# An antibody Fv against a head decoration protein

The starting design was an antibody Fv that sat on a mostly loop-built surface of a head decoration protein from Enterobacterales. Nothing was measured in a lab: both the structures and the effect of each change came from computational prediction.

Target: MSEEVLTYFQPLGDSDPVYTARGAADLSAATPALTPLMLNETGKLVAWDGTKAGTAVGLLALSVADSATQVTYFKSGSWRLEDIQWPHGVSDEHLKRNAFVGTALSVV

Starting design: VH: QVQLQESGPGLVKPSQTLSLTCSFSGFSLSTTGIGVGWIRQPSGKGLEWLAHIYYNGNKVYNPSLKSRLTISKDTSKNQVSLKITSVTAADTAVYFCARSYQYSSQLESWGQGTLVTVSS VL: DIQMTQSTSSLSASVGDRVTITCRASQSIKNWLNWYQQKPGKAVKLLIYWASTLQSGVPSRFSGSGSGTDYTLTISSLQQEDFATYFCQQSKDEDVTFGQGTKLEIK

Modelled complex:
């Protein structure tokens, strides 16, 4: 395994492209930008519950002051752990670091 | 209409366990992100936060009091309970419960409070 | 943890006055600051969250401003019902802390 192959295959840094999407949501409370999102049982975006790794699907792009039935969210990019608005009371750091496994989002 | 109401013993003797119940209506702890917090206020003094419990069972305690606090919920009864062990006169206060959110700790709706006096 | 200081414990003012109440954090809280109103015999009321966002149902004479460590609550034209104690609260950390409170009294 050469250094060149690792650099080419897995580039390091903050140059990952950031893409957004709009989606149907069921946000019923003030929700800050960069809150992790998940899909509820009816397929709508809600705040990620922090209970299981690999279940977050995006980051809220714009703060919601009241409620929202439609949101813009980030679906890709590298995001620092300390910048993401994690749910309070999540004690296991691995749940946060692995929240987006299987998506184009990376926690760094 | 969101409403919260605290209930407690009124009077508790030193060294005993103080038990408080928050009963609420107009919202459910089954709703994603919703929580209930406890805050207390000694007479003529400021507000001191005690604990939160959230819809999914996650809990946060005031670190200075954590060894004495236990928060729990009964989602089907719309109730949250707080226990404080080994009480002293310093635990005399009005106790409030309030609805909160797991992502931003603003306390949107508060109960009226219940006075608890610790006296022998 | 983050300490919140309200340096003024009480203020006297008259109806119609413009009033400012200040709050200082021991470290930057990046606009994660809430303001509350407490009156005797009534439930505590959220006024402002995220430093400057007005809670639904709160009169527009209330406003919040500030950044970093220094925040203010302003009442542009004081009304009779505004005499109360006002608390700031940081929401940056999950360990919630409040300022000591500022009591606004009728002159």
């Amino acid at each position: 395994m050469s250094e060149e192959v690792l650099t080419y295959f897995q580039p390091l840094g903050d140059s990952d492209p950031v893409y957004t999407a709009r989606g149907a949501a069921d946000l019923s409370a003030a929700t800050p930008a960069l809150t992790p999102l998940m899909l509820n049982e009816t397929g709508k975006l809600v705040a990620w519950d922090g209970t299981k790794a690999g279940t977050a699907v995006g980051l809220l792009a714009l703060s919601v002051a009241d409620s929202a039935t439609q949101v813009t969210y980030f679906k890709s990019g590298s995001w620092r752990l300390e910048d993401i608005q994690w749910p309070h009371g999540v004690s296991d750091e691995h749940l946060k670091r692995n929240a987006f496994v299987g998506t184009a989002l990376s926690v760094v | 209409q969101v409403q919260l109401q605290e209930s407690g013993p009124g009077l508790v003797k030193p060294s005993q366990t103080l038990s408080l119940t928050c009963s609420f209506s107009g919202f459910s702890l089954s709703t994603t992100g919703i929580g209930v917090g406890w805050i207390r206020q000694p007479s003529g003094k400021g507000l001191e936060w005690l604990a939160h419990i959230y819809y999914n069972g996650n809990k946060v305690y005031n670190p200075s009091l954590k060894s004495r606090l236990t928060i729990s919920k009964d989602t089907s009864k719309n109730q949250v309970s707080l226990k404080i062990t080994s009480v002293t006169a310093a635990d005399t206060a009005v106790y409030f419960c309030a609805r909160s959110y797991q992502y931003s700790s603003q306390l949107e709706s508060w109960g009226q409070g219940t006075l608890v006096t610790v006296s022998s | 943890d983050i300490q919140m200081t309200q340096s003024t414990s009480s203020l006297s003012a008259s109806v119609g006055d413009r009033v400012t109440i200040t709050c200082r954090a021991s470290q930057s809280i990046k606009n994660w600051l809430n303001w509350y109103q407490q009156k005797p015999g009534k439930a505590v009321k959220l006024l402002i969250y995220w430093a400057s966002t007005l809670q639904s149902g709160v009169p527009s004479r209330f406003s919040g401003s500030g950044s970093g460590t220094d925040y203010t609550l302003t009442i542009s034209s004081l009304q009779q019902e505004d005499f109360a104690t006002y608390f700031c609260q940081q929401s940056k950390d999950e360990d919630v802390t409040f300022g000591q409170g500022t009591k606004l009294e009728i002159k």

Numbering runs sequentially along each chain. Binder residues are marked VH or VL, and unmarked residues are the target's.

CDR-H3 lay in the middle, with VH Y103 among P32, T35, A47, W86 and P87, and VH Q102 paired backbone to backbone with H88. VH Y54, VH V60 and VL E94 also gathered around H88. VL W32 and VL W50 covered P32, while VH N56 hydrogen-bonded to the D49 backbone.

## The patches at V46 and A29

Round 1 changed T to I at VH position 32 and Y to F at VH position 101. This variant was predicted to be a stronger binder than the start, and was kept. VH I32 stayed against V46, and VH F101 reached A30 as well as A29, though VH Q102 lost one hydrogen bond to H88. Both mutations remove a hydroxyl beside nonpolar side chains, which plausibly helped.

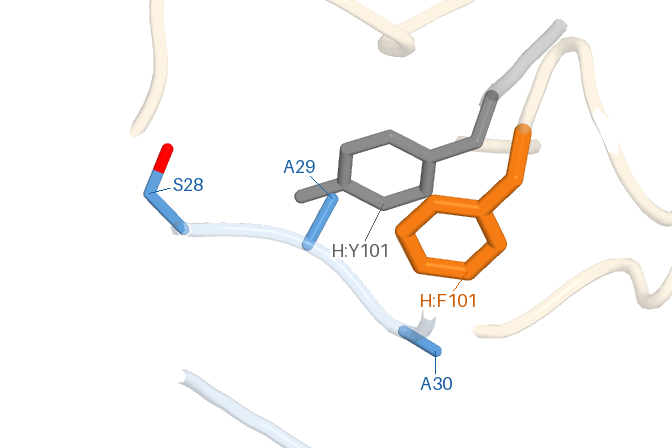
Y to F at VH position 101 beside S28, A29 and A30, with the old side chain gray, the new orange and the target blue. Each close-up shows one of several predicted models, with close polar atoms joined by dashes; the text follows the consensus of the predictions, so the two can differ.

## Around H88 and P32

Round 2 changed D to P at VL position 95. The mutant was expected to bind less avidly than the best design so far. Neither residue held a target contact, but VH N58 left G89 and VH V60 left H88. Proline restricts the backbone, so the effect may have been indirect.

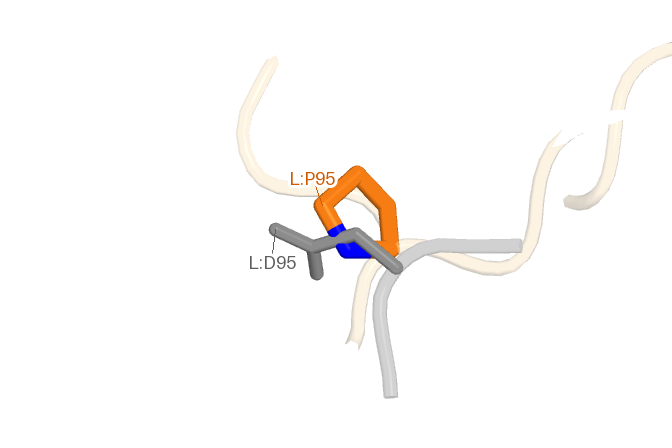
D to P at VL position 95, with no target residue near enough to draw.

Round 3 changed S to N at VH position 105 and E to D at VL position 94. Taken together, these were modelled to bind less tightly. VH N105 touched H88 without the serine's hydrogen bond, while VL D94 gained one to it. The VH N58 and VH V60 contacts disappeared again, and this mixed exchange offered no clear cause.

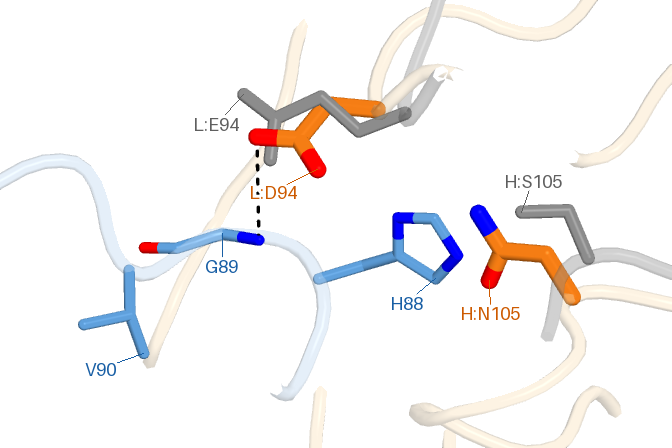
E to D at VL position 94 and S to N at VH position 105, near H88, G89 and V90.

Round 4 changed Y to N at VH position 55, W to V at VL position 50 and E to S at VL position 94. The prediction was a large loss of affinity. The tryptophan had spanned A30, T31, P32 and S63, whereas valine reached only P32. VL S94 lost the bond to the G89 backbone, and VH N55 a faint touch on D49. Losing the broad ring probably mattered, though it was not tested alone.

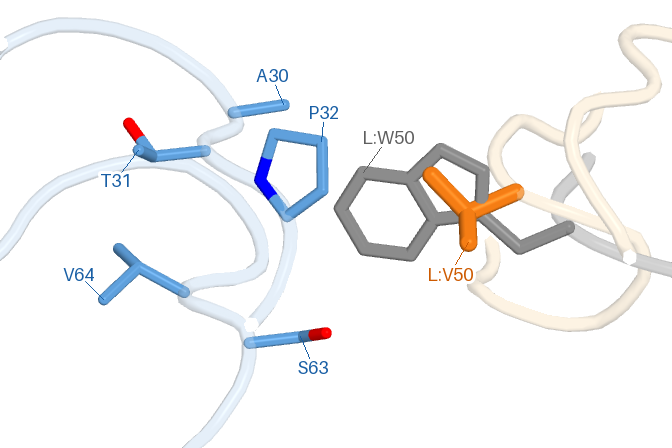
W to V at VL position 50, facing A30, T31, P32, S63 and V64.

## CDR-H1 and the rim of H88

Round 5 changed I to P at VH position 32 and V to A at VH position 60. This was computed to be a weaker binder, leaving the round 1 design in place. The two positions let go of V46 and H88 respectively, suggesting that the smaller side chains fell short.

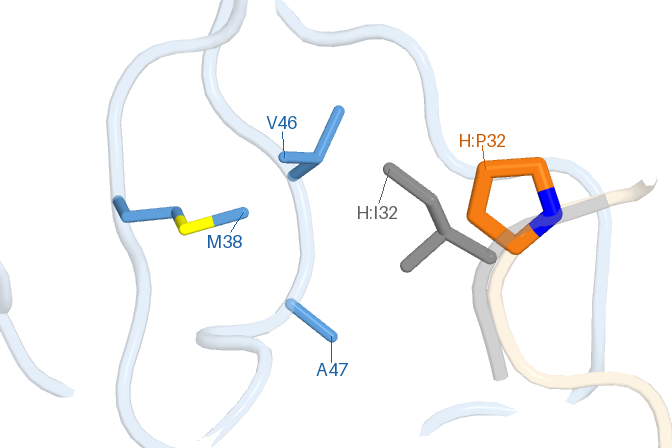
I to P at VH position 32, near M38, V46 and A47.

Round 6 changed I to M at VH position 34, Q to F at VH position 106 and E to D at VL position 94. The mutant was expected to bind more avidly, and all three were carried forward. The two VH residues made little or no contact. VL D94 kept the G89 bond and added one through its backbone to H88, which also gained packing from VH H52 and a hydrogen bond from VH Y54, while losing one from VH S105. The fit around the histidine may have improved, but VL D94 had also featured in round 3 and cannot take sole credit.

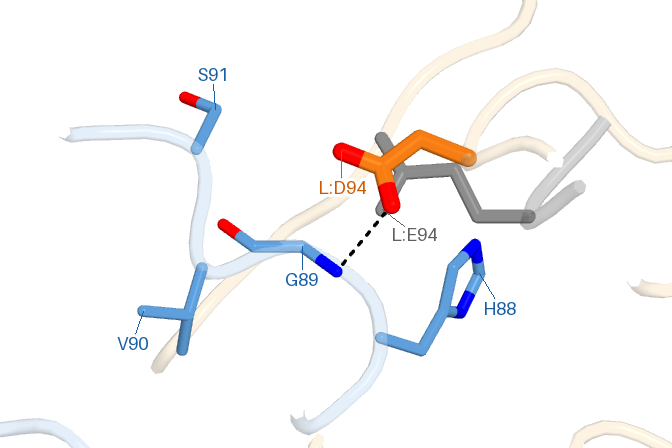
E to D at VL position 94, beside target H88, G89, V90 and S91.

## The aromatic contacts

Round 7 changed Y to D at VH position 103. Taken alone, this was predicted to loosen binding relative to the best design so far. Aspartate kept T35 and P87 but lost A47. A short, charged side chain probably suits this largely nonpolar hollow poorly, since burying it means stripping away water.

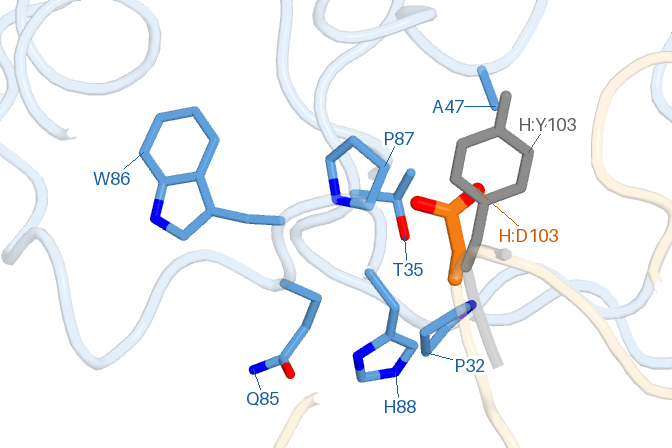
Y to D at VH position 103, among P32, T35, A47, W86 and P87.

Round 8 changed Y to K at VH position 54, W to Y at VL position 32 and W to F at VL position 50. Predicted affinity fell sharply. The original rings had engaged H88, Q85 and A30 through P32. The variant could not be placed reliably, so its contacts offer no explanation.

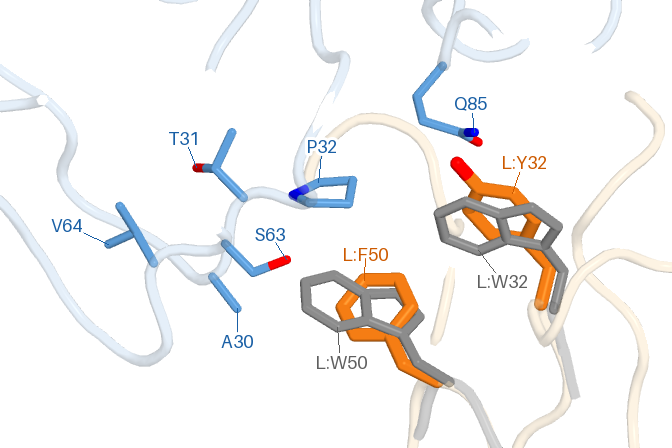
W to F at VL position 50 and W to Y at VL position 32, laid onto the earlier pose near A30, P32 and Q85.

Round 9 changed three VH residues: Y to S at position 55, F to D at position 101 and S to Q at position 105. The variant was modelled as a weaker binder. VH S55 made no steady contact, VH Q105 leaned on H88, and VH D101 gave up A29 and only grazed A30. Placing charge beside these alanines was a plausible cost.

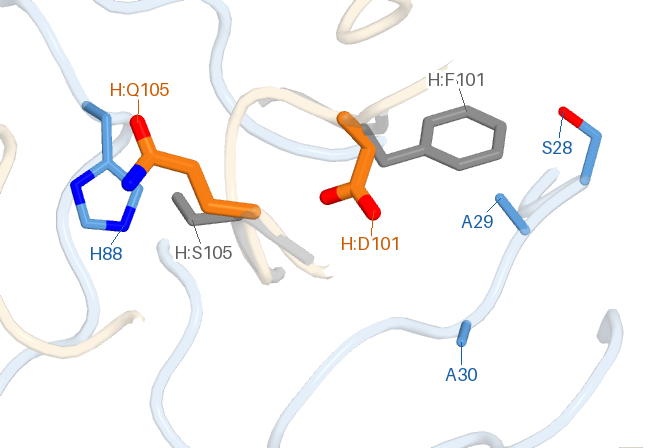
F to D at VH position 101 and S to Q at VH position 105, with S28, A29, A30 and H88.

Round 10 changed F to H at VH position 101 and S to G at VH position 104. The mutant was expected to bind much like the best design so far, and was not kept. Histidine still lay against A29, suggesting that another flat ring could serve. Glycine traded a glancing contact with A30 for one with P32.

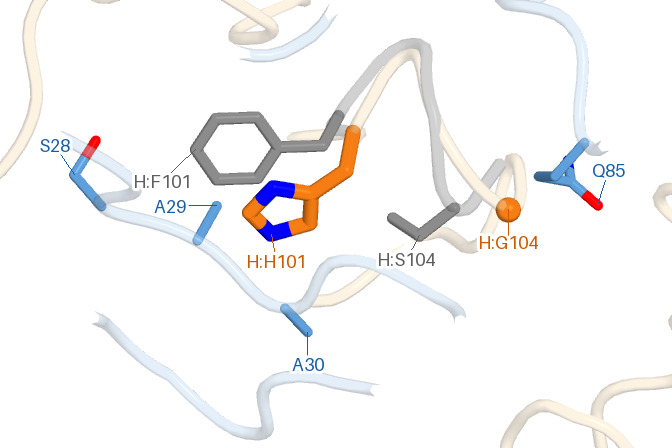
F to H at VH position 101 and S to G at VH position 104, with S28, A29, A30 and Q85.

## The VH loops from G89 to D49 and A30

Round 11 changed N to V at VH position 58. On its own, this was predicted to tighten binding, and it was kept. Asparagine had only brushed V90, whereas valine settled against G89. Glycine leaves its backbone accessible, which may suit a compact nonpolar neighbour.

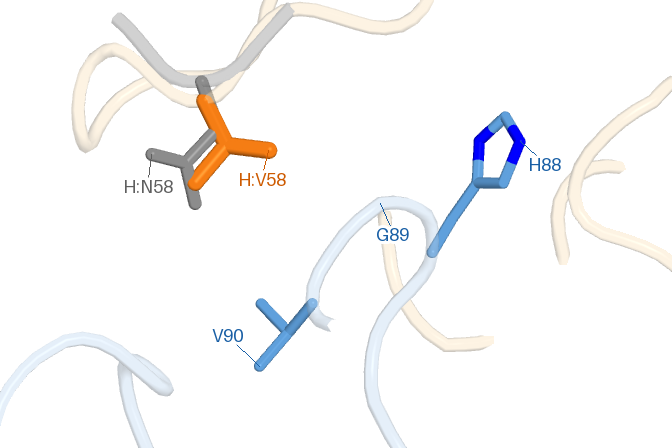
N to V at VH position 58, beside H88, G89 and V90.

Round 12 changed Y to D at VH position 54 and F to W at VH position 101. The variant was computed to lose much affinity. The tyrosine had packed against and hydrogen-bonded to H88, and the phenylalanine had covered A29 through T31. No dependable pose emerged to show whether charge or bulk was responsible.

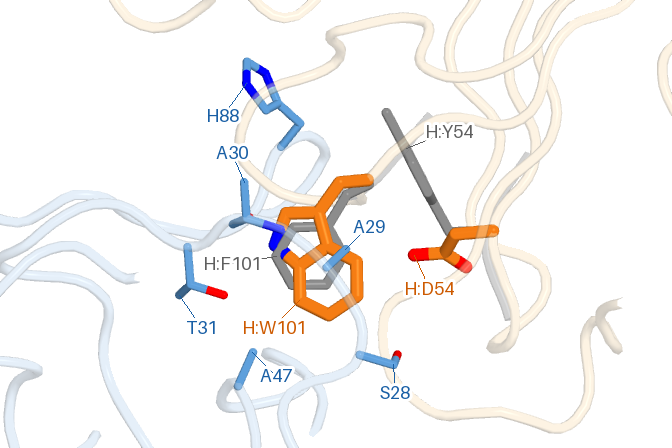
F to W at VH position 101 and Y to D at VH position 54, with A29, A30, T31 and H88.

Round 13 changed three VH residues: G to N at position 33, S to N at position 105 and L to F at position 107. Predicted binding was about the same, so the round 11 design stayed. VH N33 gained a hydrogen bond to the W48 backbone, VH N105 packed against H88, and VH F107 made no steady contact. Losses at V46 and elsewhere on H88 may have offset the gains.

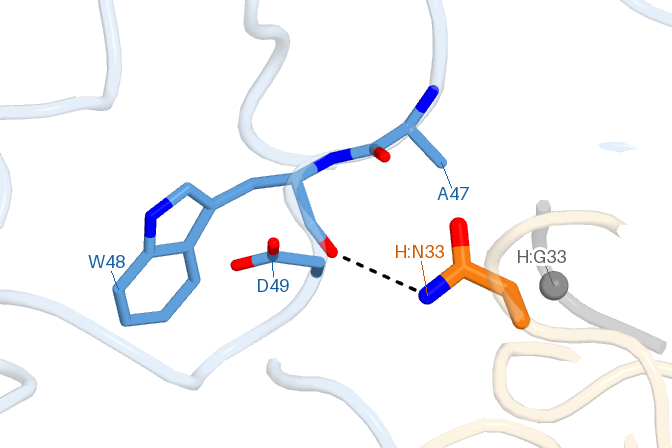
G to N at VH position 33, near A47, W48 and D49.

Round 14 changed Y to S at VH position 55 and S to N at VH position 105. The mutant was expected to bind more avidly, and both mutations were kept. VH S55 released D49, VH I32 shifted there from V46, VH N105 packed against H88, and VH Y103 regained P32. Each mutation had appeared in discarded variants, so the benefit probably depended on context.

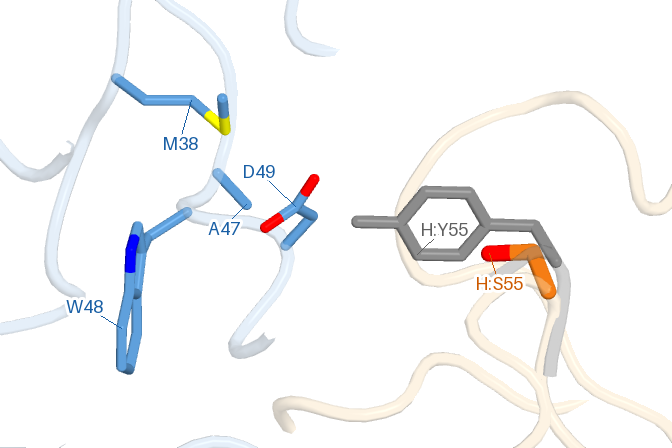
Y to S at VH position 55, near M38, A47, W48 and D49.

Round 15 changed S to L at VH position 104. This mutation alone was predicted to make binding far less tight. Where serine had skimmed the surface, leucine pressed on A30 and P32, but VH F101 lost A30 and T31, and VH Y103 lost P32. Its bulk seems to have displaced the neighbouring rings.

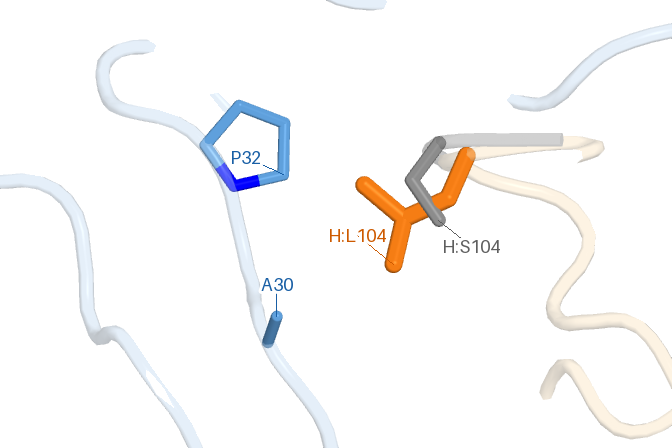
S to L at VH position 104, against A30 and P32.

## What this surface wants

The round 14 design was the best overall, with predicted binding far better than the start. It carried VH I32, M34, S55, V58, F101, N105 and F106, together with VL D94.

Final design: VH: QVQLQESGPGLVKPSQTLSLTCSFSGFSLSTIGMGVGWIRQPSGKGLEWLAHIYSNGVKVYNPSLKSRLTISKDTSKNQVSLKITSVTAADTAVYFCARSFQYSNFLESWGQGTLVTVSS VL: DIQMTQSTSSLSASVGDRVTITCRASQSIKNWLNWYQQKPGKAVKLLIYWASTLQSGVPSRFSGSGSGTDYTLTISSLQQEDFATYFCQQSKDDDVTFGQGTKLEIK

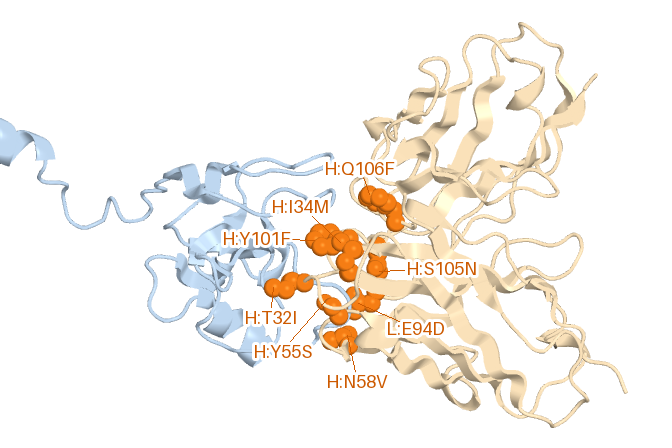
The final complex, target pale blue and binder pale orange, with side chains changed from the start as orange spheres.

The predictions favor aromatic cover from A29 to P32: tyrosine at VH 103, a modest ring at VH 101, and tryptophans at VL 32 and VL 50, although those two were changed only in combinations. At H88 and G89, the favored design kept the backbone pairing of VH Q102, with valine at VH 58 and, depending on context, short polar side chains at VH 105 and VL 94.

They argue against bulk at VH 104, proline at VL 95, and aspartate at VH 103 or probably VH 101. Both variants with a charge at VH 54 also fared far worse, though each carried other mutations. An added contact appeared to help only when it did not cost more among its neighbours.